# Nanobody substitutions against a Saprospirales coiled coil protein

The target was a coiled coil domain-containing protein from a Saprospirales bacterium.

Target sequence: MDRDEFKSKAKKQINELFDRIEELEKKQEEVKHTADKKYEEQLKKLKEEKSMLKKRYEELEDVAEERWDEARDAFNKSADSFQKGFNELASIVRL

Starting nanobody (both chains numbered sequentially): QVQLVESGGGLVQAGGSLRLSCTASGRTSGINALAWFRQAPGKERDRVSAIFPYSDSTWYHDSVKGRFTISRDNAKNTVYLQMNSLKPEDTAVYYCAAAVEIGSRWGDLKTYWGQGTQVTVSS

All structures and outcomes were computed by structure prediction, and none was measured in an experiment.

## L34→R + Y54→F

The nanobody substitutions L34→R + Y54→F were predicted to be harmless, and the starting design remained the parent sequence. In CDR1, R34 only grazed target L95. In CDR2, F54 still lay against target K84, G85 and E88 and gained a backbone hydrogen bond to E88. The tyrosine's hydrogen bonds to target S81 were lost, suggesting that its hydroxyl was dispensable.

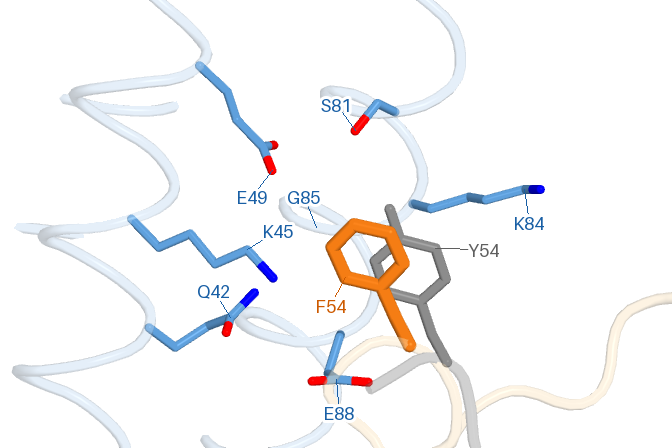
Y54→F near target S81, K84, G85 and E88, with the old side chain gray, the new one orange and target residues blue. Dashes in these pictures mark polar contacts in a single prediction; the description keeps to bonds found in a majority of the models.

## N32→S + S55→V

With N32→S + S55→V, the candidate was predicted to bind more weakly. CDR1 residue 32 still touched target N87. In CDR2, valine reached target Q42 and kept a backbone hydrogen bond to target E88, but could not replace the bond from the serine hydroxyl, a plausible cost.

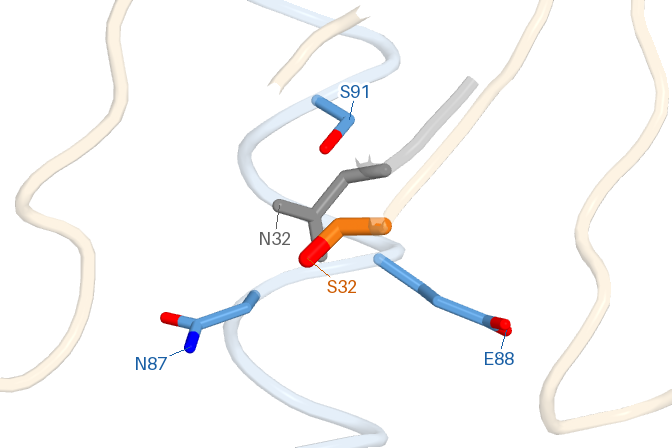
N32→S beside target N87, E88 and S91.

## S55→V + T111→E

S55→V + T111→E was predicted to be harmful. In CDR3, E111 kept the threonine's contact with target L95 and added a salt bridge to target R94. V55, however, rested against target Q42 and E88 without hydrogen bonding. Both valine candidates had fallen behind, pointing to the lost hydroxyl, although neither isolated it.

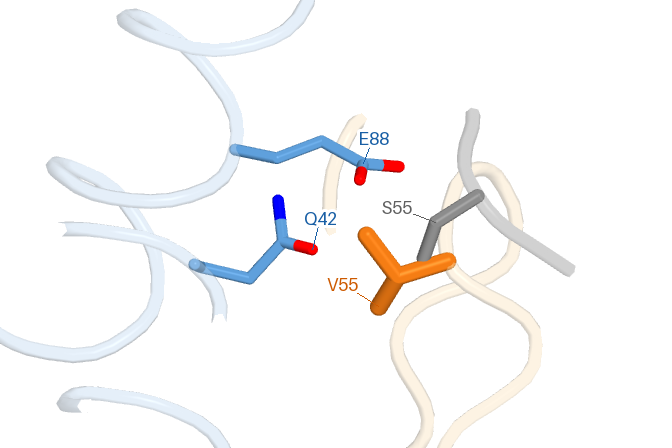
S55→V with target Q42 and E88.

## Y54→D + L109→Y

Predicted binding was far weaker with Y54→D + L109→Y, and the candidate could not be placed reliably. Aspartate replaced a ring lying near target E88 with a like charge. In CDR3, tyrosine may have been too bulky for the leucine's site against target A90, S91 and R94.

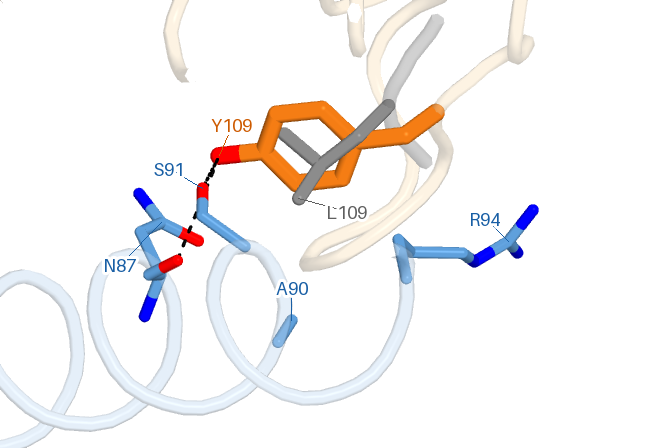
L109→Y with target N87, A90, S91 and R94.

## F52→Q + Y54→H + A99→N

The combination F52→Q + Y54→H + A99→N was predicted to be very harmful, and its binding geometry was uncertain. In the parent sequence, F52 in CDR2 lay against target K38, E88 and I92, while A99 in CDR3 met target S91 and L95. Polar replacements probably suited these partly hydrophobic surfaces poorly, but their effects could not be separated from that of H54.

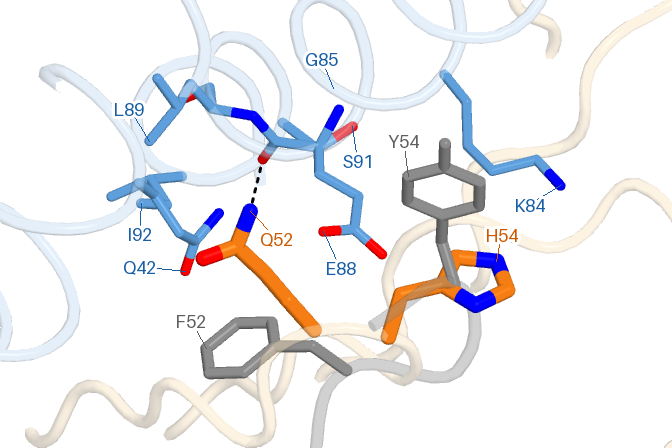
Y54→H and F52→Q near target K84, G85, E88 and I92.

## F52→H + R105→Q + W106→S

F52→H + R105→Q + W106→S was predicted to weaken binding and gave no dependable model of the complex. Glutamine removed a CDR3 positive charge that had sat near target R20. However, the candidate also gave up F52 and the broad contact of W106 with target Q13, L17, F82, Q83 and F86. The cause remained unresolved.

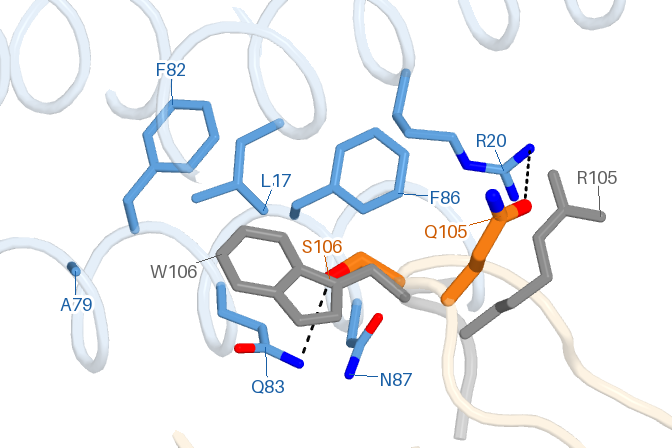
W106→S and R105→Q near target L17, R20, F82, Q83 and F86.

## N32→E + D108→Y + L109→D

The candidate carrying N32→E + D108→Y + L109→D was predicted to bind much more weakly, with no trustworthy placement. Tyrosine could not reproduce the salt bridge from D108 in CDR3 to target R20. Acids also replaced N32, beside target N87, and the hydrophobic L109, beside target A90. Any of these could have contributed.

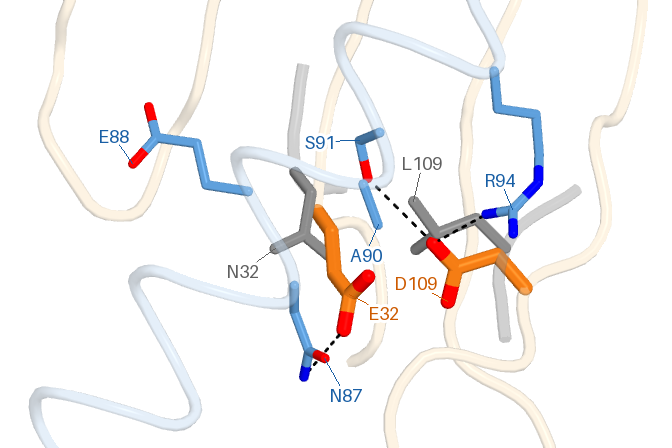
L109→D and N32→E near target N87, A90, S91 and R94.

## L34→M + G107→E

L34→M + G107→E was predicted to be helpful, and this candidate became the parent sequence. M34 merely brushed target L95. In CDR3, the glycine's backbone hydrogen bond to target N87 gave way to a glutamate salt bridge with target R20, despite the nearby negative charge of target E23. Nanobody W59 gained contact with target T34 and A35, while W106 lost its backbone bond to R20. The salt bridge was a plausible, though not isolated, source of the gain.

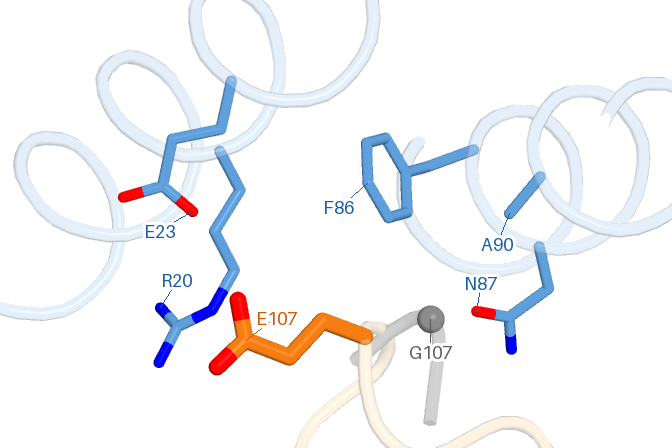
G107→E with target R20, E23 and N87.

## F52→L + S55→I + E107→R

A large loss of predicted binding followed F52→L + S55→I + E107→R, and the model was too uncertain to assign contacts. Arginine put a positive charge where glutamate had paired with target R20, presumably causing repulsion. CDR2 simultaneously lost the ring against target I92 and the hydroxyl that bonded to target E88.

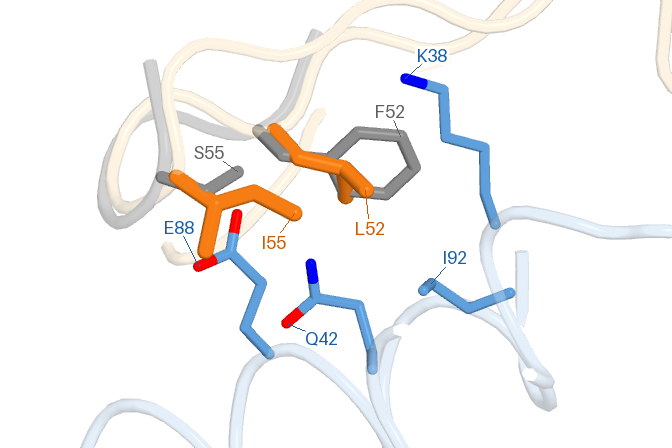
F52→L and S55→I with target K38, Q42, E88 and I92.

## N32→S + Y54→E + W106→V

N32→S + Y54→E + W106→V was predicted to be harmful. S32 only skimmed target N87 and S91, and E54 retained only target K84 from the tyrosine's partners. V106 touched target F86 but not L17, R20 or Q83, which the tryptophan had reached. Nanobody F37 also lost contact with target L95, so the damage may have been spread across the interface.

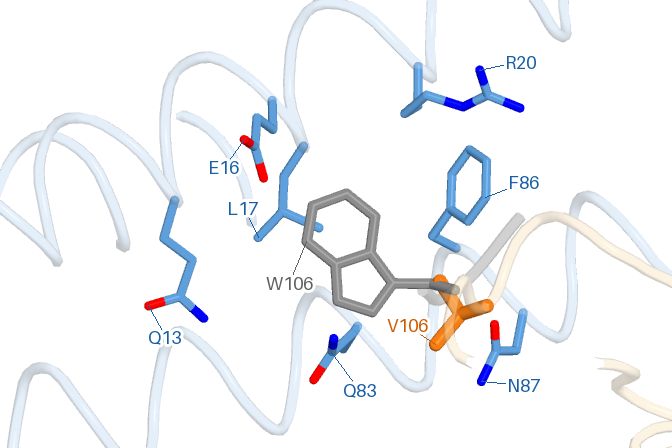
W106→V near target L17, R20, Q83 and F86.

## Y54→E + S55→G + L109→I

With Y54→E + S55→G + L109→I, the nanobody was predicted to bind more weakly, and it shifted on the target. E54 brought a like charge near target E88, while G55 lost the serine's hydrogen bonds to that residue. I109 held on to target R94 but not A90. Repulsion and lost bonding around E88 offered a likely explanation.

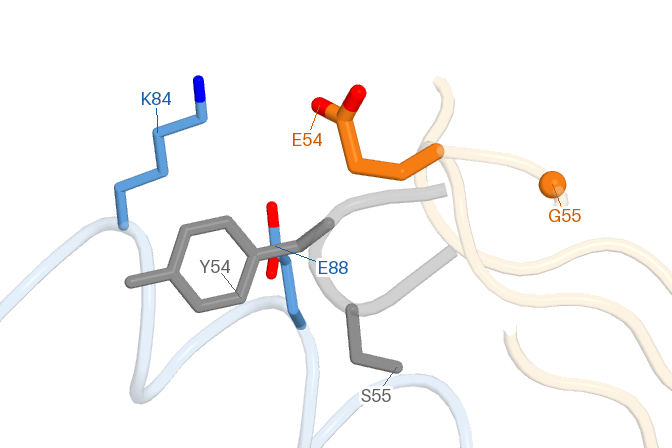
Y54→E and S55→G with target K84 and E88, the old binder laid onto the new pose.

## A33→M + W106→K

The A33→M + W106→K candidate was predicted to bind more tightly and was carried forward. In CDR1, alanine had scarcely reached target S91 and L95, whereas the longer methionine settled against both. Nanobody A50 and W59 also gained contact with L95. K106 gave up the tryptophan's packing and only grazed target R20, while Y54 lost contact with target E88. Closer hydrophobic packing around L95 may have outweighed these losses, and W106 was evidently not essential in this setting.

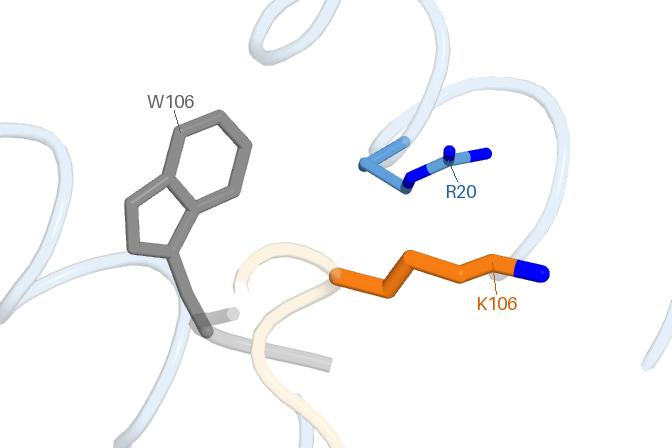
W106→K beside target R20, the old binder laid onto the new pose.

## Y54→H + S55→G + E107→A

Y54→H + S55→G + E107→A was predicted to be strongly harmful. H54 made only marginal contact with target K84, where tyrosine had rested, and G55 again lost the hydrogen bonds to target E88. A107 touched target F86, replacing a glutamate that had no stable partner in this parent sequence. Nanobody A50 and W59 lost contact with target L95, suggesting a general loosening of CDR2.

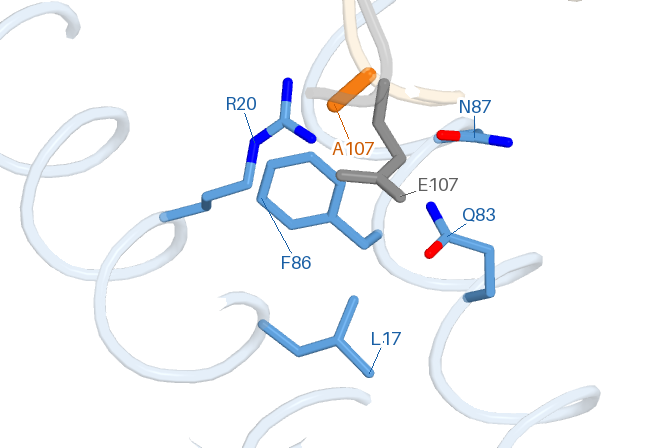
E107→A near target R20, F86 and N87.

## Y54→L + S55→D

Much weaker binding was predicted for Y54→L + S55→D. Leucine preserved the contact with target K84, but aspartate exchanged hydrogen bonds to target E88 for a probably repulsive pairing. Nanobody A50 and W59 lost target L95, and L109 lost its packing against target R94. A new salt bridge from framework R47 to target D36 apparently did not compensate.

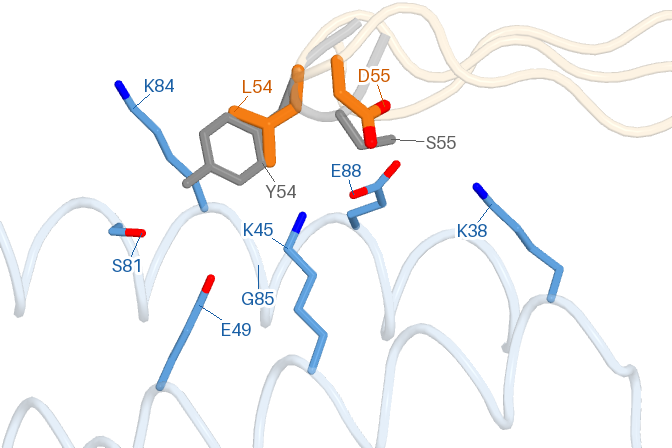
Y54→L and S55→D near target K45, K84 and E88.

## N32→Q + A99→V + E101→L

N32→Q + A99→V + E101→L was predicted to be harmless but brought no gain, so it was not retained. Q32 maintained contact with target N87, and V99 kept target S91 while also reaching R94. In CDR3, L101 lost the glutamate's hydrogen bond to N87. These changes may have offset each other.

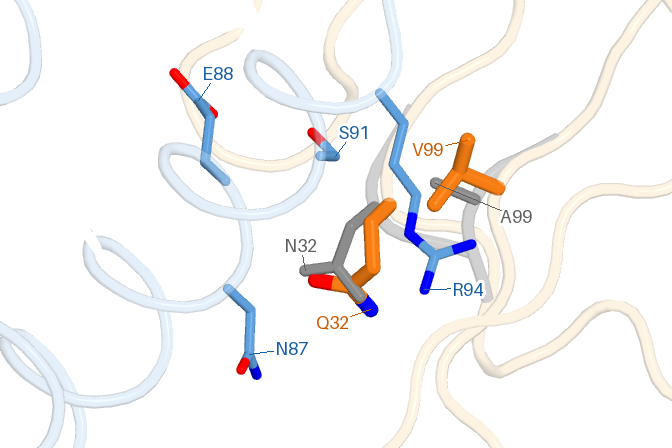
N32→Q and A99→V with target N87, E88, S91 and R94.

## M34→L + A99→V + K110→E

The substitutions M34→L + A99→V + K110→E were predicted to be helpful and gave a new parent sequence. Residue 34 returned to leucine, still without a stable target contact. V99 again reached target S91 and R94, this time with E101 intact, and E107 gained a backbone hydrogen bond to target R20. In CDR3, K110 had lain close to R94, so glutamate may have relieved repulsion, although it made no lasting contact itself. No single substitution could be credited.

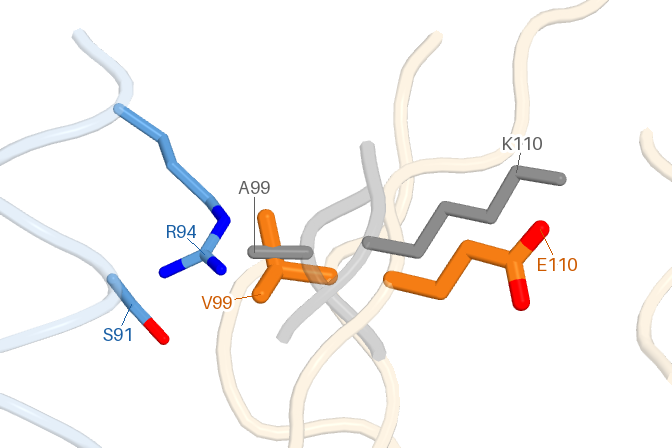
A99→V and K110→E with target S91 and R94.

## Y54→L + S55→D

On this parent sequence, Y54→L + S55→D was predicted to be harmless, and the parent was kept. L54 again touched target K84, and D55 again sat near the like charge of target E88 in place of a hydrogen bond. This time, however, D55 also formed a salt bridge with target K45. That may explain why a pair previously predicted to be very harmful was tolerated.

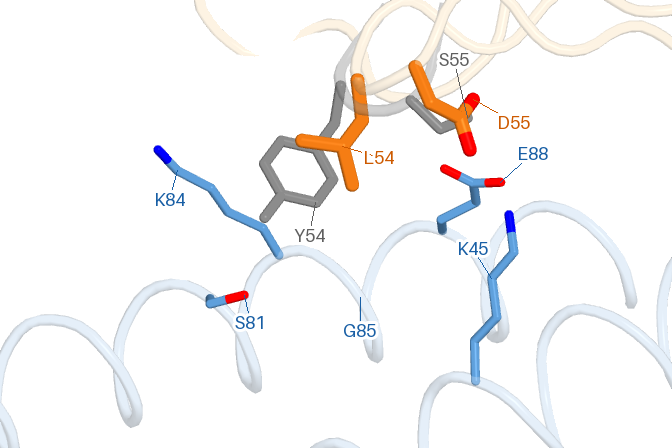
Y54→L and S55→D with target K45, K84 and E88.

## Final design and target preferences

The best design carried A33→M + A99→V + W106→K + G107→E + K110→E. It was predicted to bind far more tightly than the starting nanobody, with moderate confidence in the modelled interface.

Final sequence: QVQLVESGGGLVQAGGSLRLSCTASGRTSGINMLAWFRQAPGKERDRVSAIFPYSDSTWYHDSVKGRFTISRDNAKNTVYLQMNSLKPEDTAVYYCAAVVEIGSRKEDLETYWGQGTQVTVSS

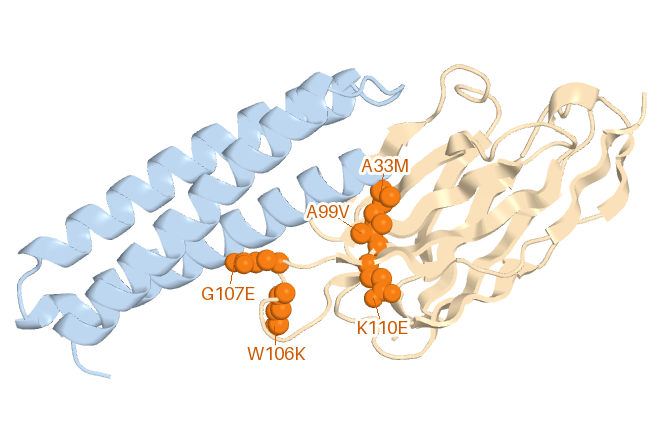
The final complex, with the target pale blue, the nanobody pale orange and side chains that differ from the start as orange spheres.

The predictions favored hydrophobic packing around target L95, supplied by nanobody M33, F37, A50 and W59. Along the adjoining helix, they favored small to medium aliphatic side chains, with nanobody V99 against target S91 and R94, and L109 against target A90 and R94. Every candidate that replaced L109, or the aromatic F52 against target I92, fared worse, though always alongside other substitutions.

Polar contacts in the favored design ran from nanobody S55 to target E88, S57 to target K38, E101 to target N87 and the acidic E107 to target R20. Position 54 appeared to accept an aromatic or hydrophobic side chain against target K84, and position 106 did not need tryptophan.

The predictions argued against a positive charge at nanobody position 107, acids at 54, polar replacements at 52, and glycine or branched hydrophobic residues at 55. Aspartate at 55 was tolerated only in the model where it paired with target K45. Because substitutions were always combined, these preferences remained inferences.